# An antibody Fv against the flagellar protein FliT

A glutamate near the end of a helix sits amid the binding site on FliT, a flagellar protein from Bacillales, and both antibody chains reach for it.

Target: MEQLVKFIQKTNQLASILEAGLPNEGREDYIQSIHDLLGEREQILKSLPDLSNKLDENVKQQLVNLEKNIYGIMLEQQNMIKKDLQVLQLKKKKNNEYAEPYENVSIDGMFLDKKK

Starting design: VH: QVQLVESGGGVVQPGRSLRLSCAASGFTVSDYAMHWVRQAPGKGLEWVAIIRANGGNKYYADSVKGRFTISRDNSKNTLHLQMNSLRAEDTAIYYCARFNVRVGSDGTPRYDVVWGQGTTVTVSS VL: QSVLTQPPSVSEAPRQRVTISCSGSSSLSLILSINWYQQFPGKAPKLLIYYDDDRPSGVSDRFSGSKSGTSASLAISGLQSEDEAYYYCAARDHVVSIVVFGGGTKLTVL

The predicted pose of the binder on its target:
Amino acid sequence: MEQLVKFIQKTNQLASILEAGLPNEGREDYIQSIHDLLGEREQILKSLPDLSNKLDENVKQQLVNLEKNIYGIMLEQQNMIKKDLQVLQLKKKKNNEYAEPYENVSIDGMFLDKKK
Amino acid sequence: QVQLVESGGGVVQPGRSLRLSCAASGFTVSDYAMHWVRQAPGKGLEWVAIIRANGGNKYYADSVKGRFTISRDNSKNTLHLQMNSLRAEDTAIYYCARFNVRVGSDGTPRYDVVWGQGTTVTVSS
Amino acid sequence: QSVLTQPPSVSEAPRQRVTISCSGSSSLSLILSINWYQQFPGKAPKLLIYYDDDRPSGVSDRFSGSKSGTSASLAISGLQSEDEAYYYCAARDHVVSIVVFGGGTKLTVL
Repeated sequence: MEQLVKFIQKTNQLASILEAGLPNEGREDYIQSIHDLLGEREQILKSLPDLSNKLDENVKQQLVNLEKNIYGIMLEQQNMIKKDLQVLQLKKKKNNEYAEPYENVSIDGMFLDKKK
Repeated sequence: QVQLVESGGGVVQPGRSLRLSCAASGFTVSDYAMHWVRQAPGKGLEWVAIIRANGGNKYYADSVKGRFTISRDNSKNTLHLQMNSLRAEDTAIYYCARFNVRVGSDGTPRYDVVWGQGTTVTVSS
Repeated sequence: QSVLTQPPSVSEAPRQRVTISCSGSSSLSLILSINWYQQFPGKAPKLLIYYDDDRPSGVSDRFSGSKSGTSASLAISGLQSEDEAYYYCAARDHVVSIVVFGGGTKLTVL
């Protein structure tokens, strides 16, 4: 029971960070705190006895709903990060296309020098 | 320094609208979850609304759903509460607040709260 | 449906210890995290306790929080006249993403 209370406390801390939302700045520290809380929860779970017969059914359902909400927010944030990475990759592809314009300009550069 | 300053309160008739503003300094509003909390005269605190950081989902107390809208203006670094169809029971001091969890330098998560001083809304015929 | 119940008032002599209770439904009390706020008249609230029993830096260790079963408690030891204020418990319900405040408790230092 004491370890279950600790697990719920860490789960509520995790939910609080996730509900704050993915920031524009300081994402690395934000993501690190999520990983730290997930690791702490996992360590507590390893020490938890099987409580399936000792918990009220309403409490079990509320714990399930809490985990579903947390997982849903994490998926939303993963999708936001994936979308941001795809935009960066598209920008890099366009920049690489412009990074090779001199292959087509070498003859044109000779003509521009004649203007002088 | 981190500071929140509310404005836009006043006396209005029932059924009218009012828009509250909260100017933030010392931090970027879009990086944090932001809240409105109110307190009726001689009564306790009542949570009103939250907007999450960044692309921000919004949530409301049942007492204000459908009438109030929380929003922010990132260009002005301000939080807003649009209050429509005002009722006498909406009479209160309205606080904006930043409720946040930060990881400290020692790796422990810490809860952090910054409050404004409040702005008074009176709904009276 | 979350409702947090606090006594309307408590009183105790200086230098003594007082506790302020905060109770909800039995199933919700287990899964909710409880914060405590102090409010002086005409002032914004101040955070005293978060996550049931954690204290922000700058808050005296005379303030302590606990949660057991269906209720939470704020304890104030070594009572001082400047502790006379209103105290609110609040719960974050992470299933539905709302905050619920208790009705508040007026502390009188005798």

Nothing here is measured: the structures and the effect of every edit come from computation. HC and LC mark the binder's heavy and light chains, each numbered sequentially, and residues without either label belong to the target.

That glutamate is E19. Initially, HC R52 hydrogen-bonds to its backbone, LC R92 forms a salt bridge with it, and LC H94 and LC S97 add hydrogen bonds. Each design is compared with the baseline, the best one so far.

## LC S97T

LC S97, in CDR-L3, hydrogen-bonds to E19. Which way does predicted affinity move with threonine here?

Prediction: Nowhere much; it stays put.

Threonine keeps the hydrogen bond and adds some packing against E19. The shared hydroxyl probably does the same job in both. The baseline stays.

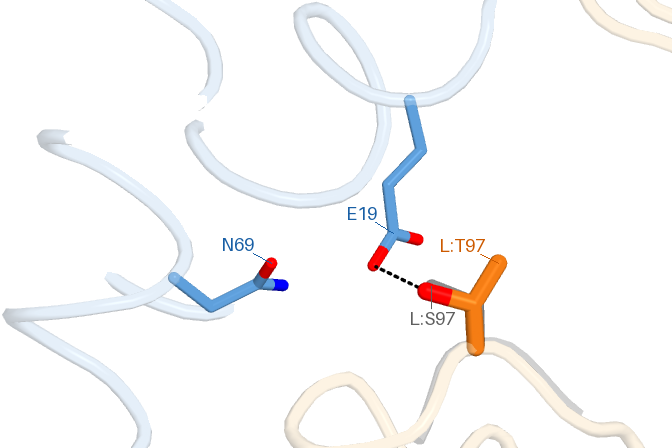
LC S97T beside target E19 and N69, with the old side chain gray, the new one orange and target residues blue. Each close-up shows one of several predicted models, with close polar atoms joined by dashes; the text goes by what most predictions agree on, which may be fewer bonds.

## LC H94N/V95N

In CDR-L3, LC H94 lies against N12, A15, S16 and E19, hydrogen-bonding to S16, E19 and the N12 backbone, while its own backbone bonds to N69. LC V95 rests on N65 and L66. Should a variant with both asparagines be expected to bind better or worse?

Prediction: Neither; about the same.

LC N94 only grazes Q62, N65, L66 and N69, but LC N95 hydrogen-bonds to N65, and HC R52 gains a salt bridge with E76. These gains may offset the lost histidine contacts. Neither edit is kept.

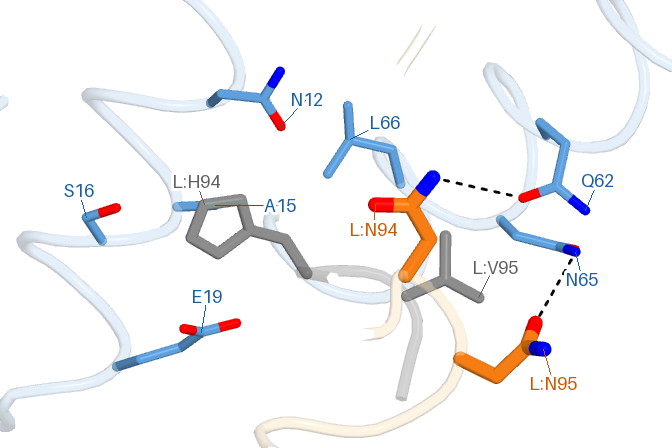
LC H94N/V95N with target N12, A15, S16, E19, N65 and L66.

## HC R52D and LC I31N

HC R52, in CDR-H2, bonds to the E19 backbone and leans on E19 and I73. LC I31, in CDR-L1, bonds through its backbone to N12 and packs against Q62 and L63. Does this pair sacrifice modelled binding strength?

Prediction: Yes, a great deal.

The variant cannot be placed reliably, so its contacts are unknown. Aspartate may repel E19, and asparagine may suit the nonpolar L63 poorly, but the blame cannot be divided. Both are dropped.

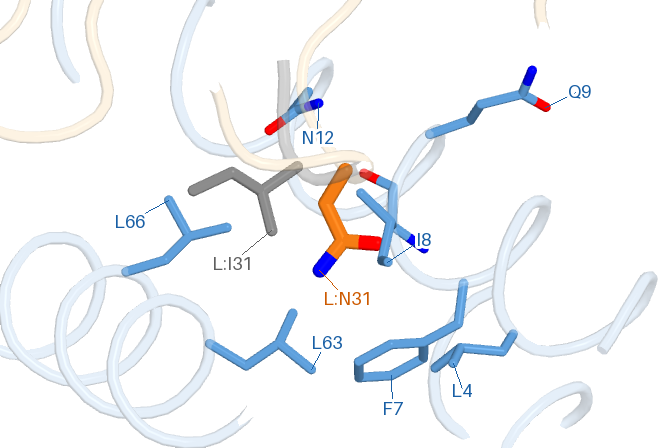
LC I31N, laid onto the baseline's pose, near target I8, N12, L63 and L66.

## HC R52W

Again we start from HC R52, lying along E19 and I73. Is the tryptophan variant likely to be a weaker or stronger partner?

Prediction: Much stronger, it appears.

Tryptophan keeps the hydrogen bond to the E19 backbone and covers E19, A20, G21 and I73. Its broad ring probably suits the shallow surface left by small alanine and glycine, while still offering an NH donor. This design becomes the baseline.

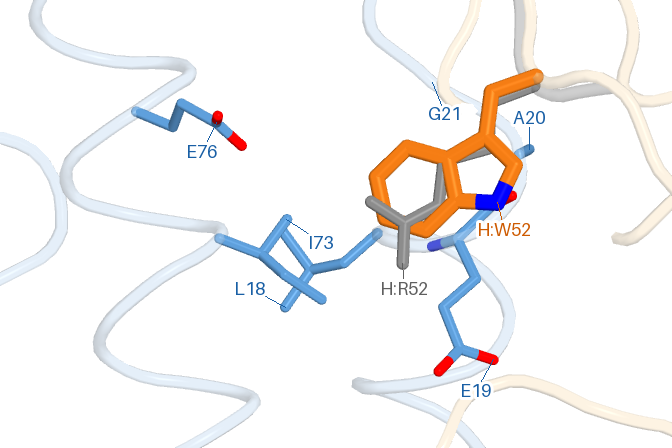
HC R52W with target E19, A20, G21 and I73.

## LC S33I/Y51L

LC S33, in CDR-L1, touches and hydrogen-bonds to N12. LC Y51, in CDR-L2, lies on Q13 and hydrogen-bonds to S16. Are these edits predicted to be deleterious?

Prediction: Yes, severely.

Isoleucine still touches N12, leucine scarcely reaches Q13, and both hydrogen bonds vanish. HC V103 gains contact with I17, apparently too little to compensate. This polar helix face likely needs polar partners, though neither edit is tested alone. The baseline holds.

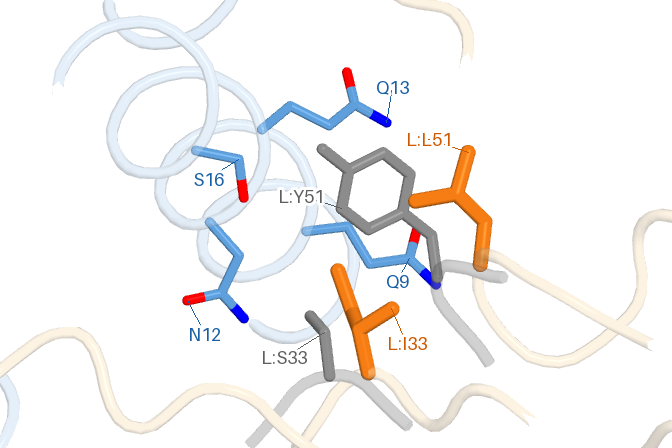
LC S33I/Y51L facing target Q9, N12, Q13 and S16.

## HC N57R/G107R

HC N57, in CDR-H2, only brushes E76, as HC G107, in CDR-H3, does E40. In which direction do these arginines move computed affinity?

Prediction: Upward.

HC R57 forms a salt bridge with E76, HC R107 settles against D29 and Q32, and LC Y51 gains a backbone hydrogen bond to Q9. Long, positive side chains plausibly suit these acidic flanks. The gain belongs to the pair, and both enter the baseline.

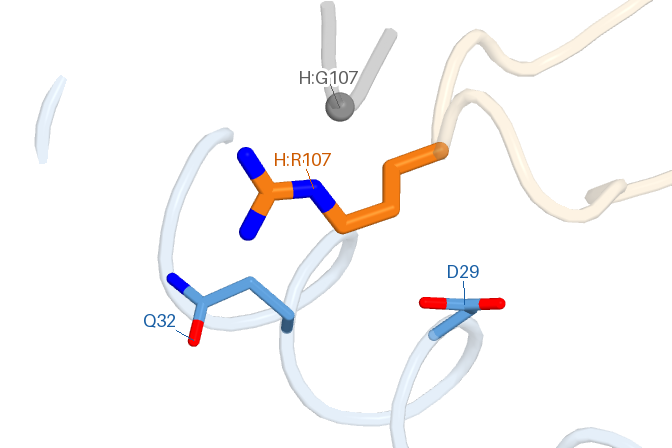
HC G107R near target D29 and Q32, with the old binder laid onto the new pose.

## LC H94Q

LC H94 still lies across N12, A15, S16 and E19, with hydrogen bonds to S16, E19 and, through its backbone, N69. Would you expect better or worse binding from glutamine?

Prediction: Worse; binding drops sharply.

Glutamine retains only the A15 contact. LC I31 leaves Q62 and LC Y51 loses its bond to Q9, although HC I50 now touches E19 and HC N54 touches G21. The ring seems to combine packing and hydrogen bonding as glutamine cannot. Asparagine was tolerated here, but with a second edit and possible compensation on an earlier baseline. Histidine stays.

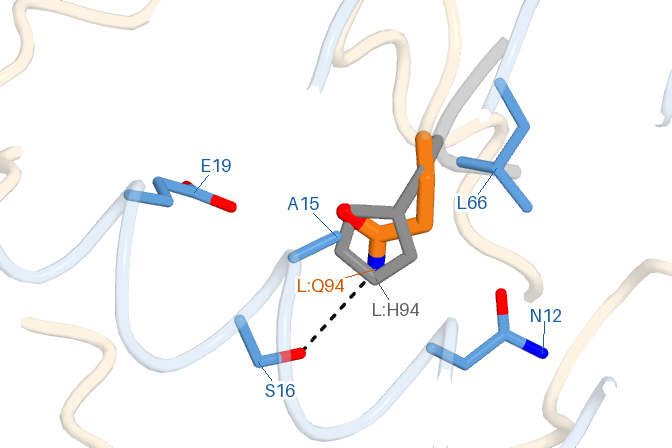
LC H94Q with target N12, A15, S16 and E19.

## LC L28K

LC L28, in CDR-L1, rests on N58 and V59. Does lysine cost any predicted strength?

Prediction: No, strength is roughly preserved.

Lysine makes only glancing contact with V59 and Q62, while HC R107 gains a salt bridge with D29. The leucine's packing may be dispensable, or the distant gain may mask its loss. The edit is not adopted.

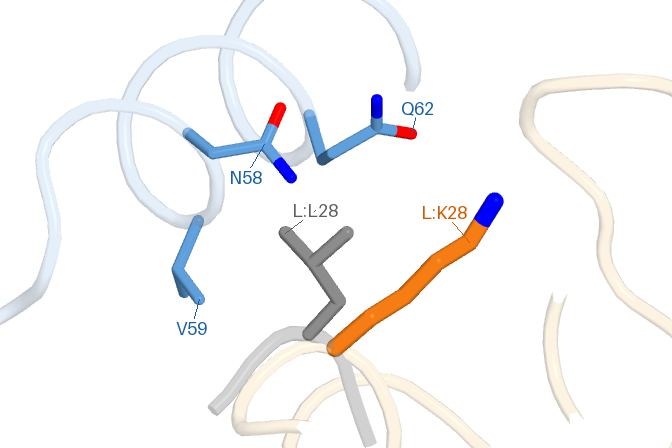
LC L28K near target N58, V59 and Q62.

## HC D31G

HC D31, in CDR-H1, initially bonded to the N24 backbone but now only skims A20. Does glycine make a weaker or stronger partner in the model?

Prediction: Apparently neither.

Glycine skims A20 too. Elsewhere, D29 gains contact with HC V103 and a salt bridge with HC R107. The aspartate probably has little to lose, and the baseline is unchanged.

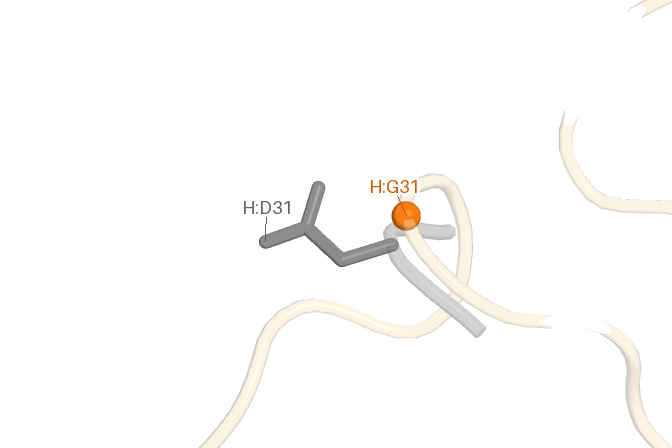
HC D31G, with no target residue close enough to be drawn.

## LC L28I

Return to LC L28, on N58 and V59. Is its isomer, isoleucine, expected to be deleterious?

Prediction: Yes, it is.

Isoleucine sits against Q62 instead, and LC S33 loses its hydrogen bond to N12, despite new packing by LC I31 on I8, LC Y51 on S16 and HC V103 on D29. Lysine also gave up the leucine's packing, so that loss is an unlikely explanation by itself. Perhaps branching next to the backbone shifts the loop. Leucine remains.

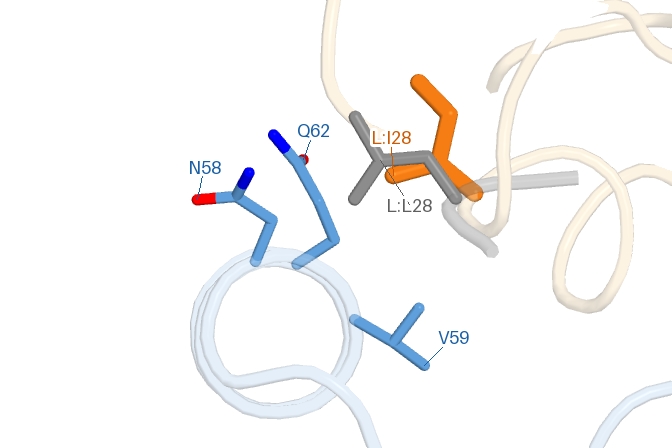
LC L28I near target N58, V59 and Q62.

## LC R92G

LC R92, in CDR-L3, forms a salt bridge with E19. Where does modelled affinity go with glycine?

Prediction: Downward.

Glycine makes no lasting contact. The bonds from LC S33 to N12 and LC Y51 to Q9 also disappear, while LC S97 gains one to N69. Losing the charge pair is the likely cause, perhaps with a loosened loop. We keep the arginine.

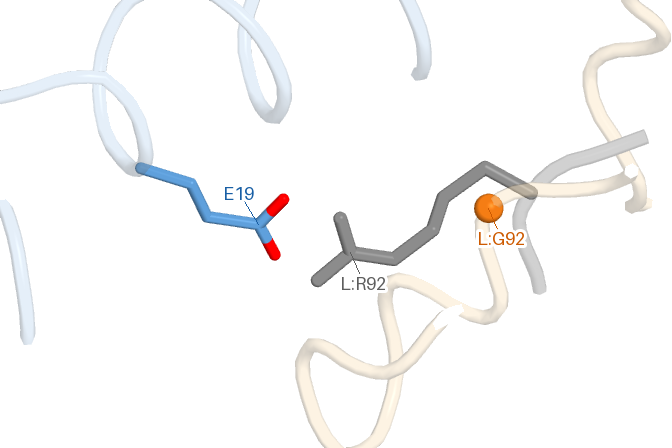
LC R92G beside target E19.

## LC S97H

In the present baseline, LC S97 no longer contacts the target consistently. Is a histidine variant predicted to bind better or worse?

Prediction: Better; binding improves.

Histidine only just reaches E19 and N69, so the contacts do not explain the gain. It may fill space that serine and threonine leave open, though threonine was tried on an earlier baseline. The edit is carried forward.

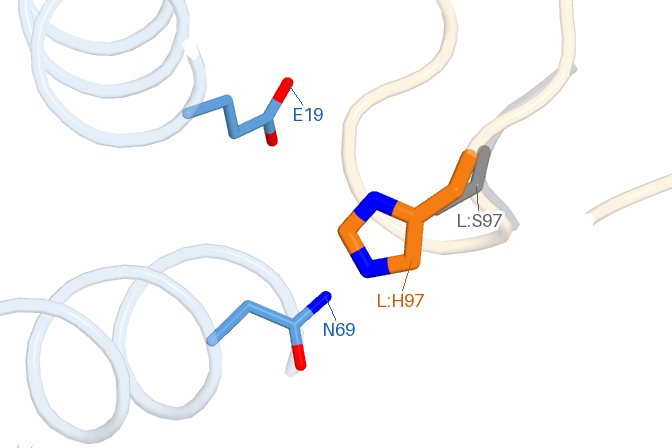
LC S97H near target E19 and N69.

## HC V101A/R107G

In CDR-H3, HC V101 covers S16 and I17, while HC R107 lies against D29 and Q32 and pairs its charge with D29. Does trimming both sacrifice computed strength?

Prediction: No, it holds about level.

Alanine still touches S16 and I17, and glycine's backbone hydrogen-bonds to S33. LC Y51 trades its S16 hydrogen bond for packing, LC D52 loses its bond to Q9, and LC L28 and LC H94 reach Q62 and L66, respectively. HC R107 thus looks replaceable here, which hints, without proving it, that HC R57 drove the earlier gain. The baseline stands.

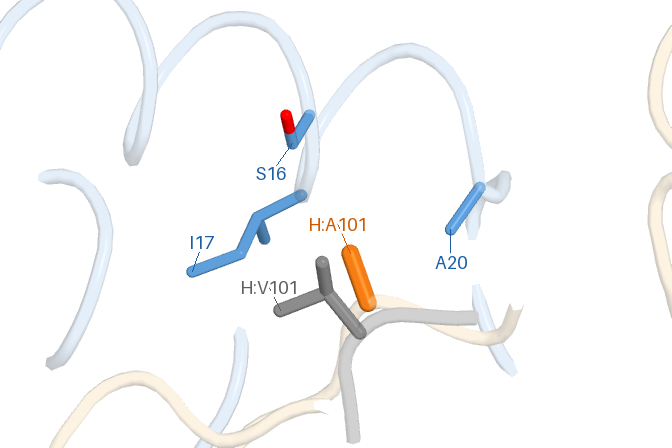
HC V101A with target S16, I17 and A20.

## LC S27K

LC S27, in CDR-L1, hydrogen-bonds to D56 in a target loop. Should lysine make the binder a weaker or stronger partner?

Prediction: Neither, it seems.

Lysine lies against D56 without forming a salt bridge, and HC V103 picks up Y30. At this edge of the site, one modest contact probably replaces another. Serine stays.

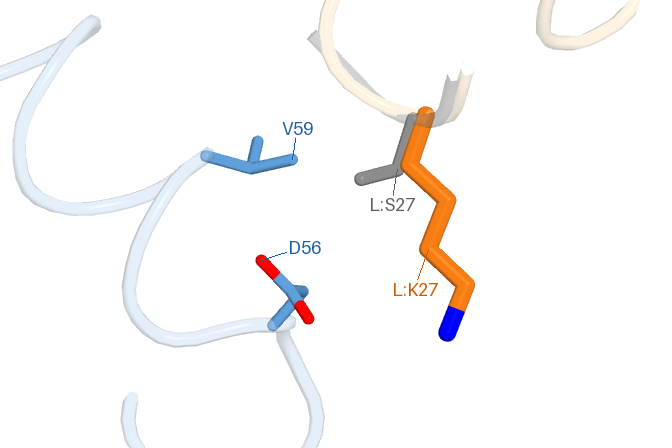
LC S27K near target D56 and V59.

## What FliT wants from a binder

The best design carries HC R52W/N57R/G107R and LC S97H. It has a confidently modelled interface and is predicted to bind far better than the start.

Final design: VH: QVQLVESGGGVVQPGRSLRLSCAASGFTVSDYAMHWVRQAPGKGLEWVAIIWANGGRKYYADSVKGRFTISRDNSKNTLHLQMNSLRAEDTAIYYCARFNVRVGSDRTPRYDVVWGQGTTVTVSS VL: QSVLTQPPSVSEAPRQRVTISCSGSSSLSLILSINWYQQFPGKAPKLLIYYDDDRPSGVSDRFSGSKSGTSASLAISGLQSEDEAYYYCAARDHVVHIVVFGGGTKLTVL

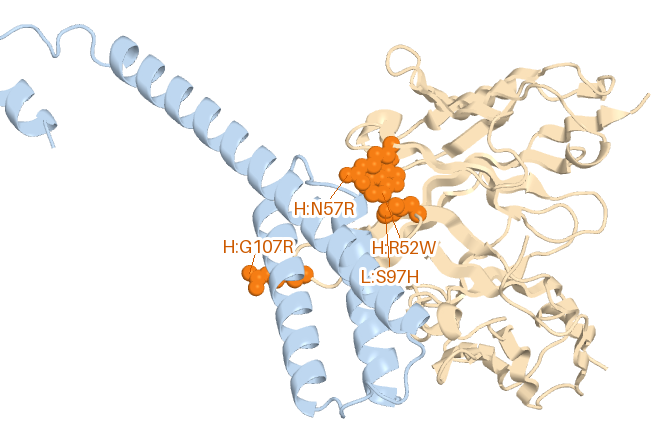
The final complex, with FliT pale blue, the binder pale orange and side chains that differ from the start as orange spheres.

The predictions favor surrounding E19 with tryptophan at HC 52, which also covers I73, arginine at LC 92 for a salt bridge, and histidine at LC 94, reaching along to N12, A15 and S16. Histidine also helps at LC 97, for unclear reasons.

On the flanks, they favor arginines at HC 57 and HC 107, facing E76 and D29, though the latter looks less necessary. Along N12, Q13 and S16, they favor keeping hydrogen-bonding side chains at LC 33 and LC 51. LC 27 and HC 31 tolerate the changes tried.

They argue against glutamine at LC 94, glycine at LC 92, isoleucine at LC 28, nonpolar replacements at LC 33 and LC 51 together, and aspartate at HC 52 combined with asparagine at LC 31.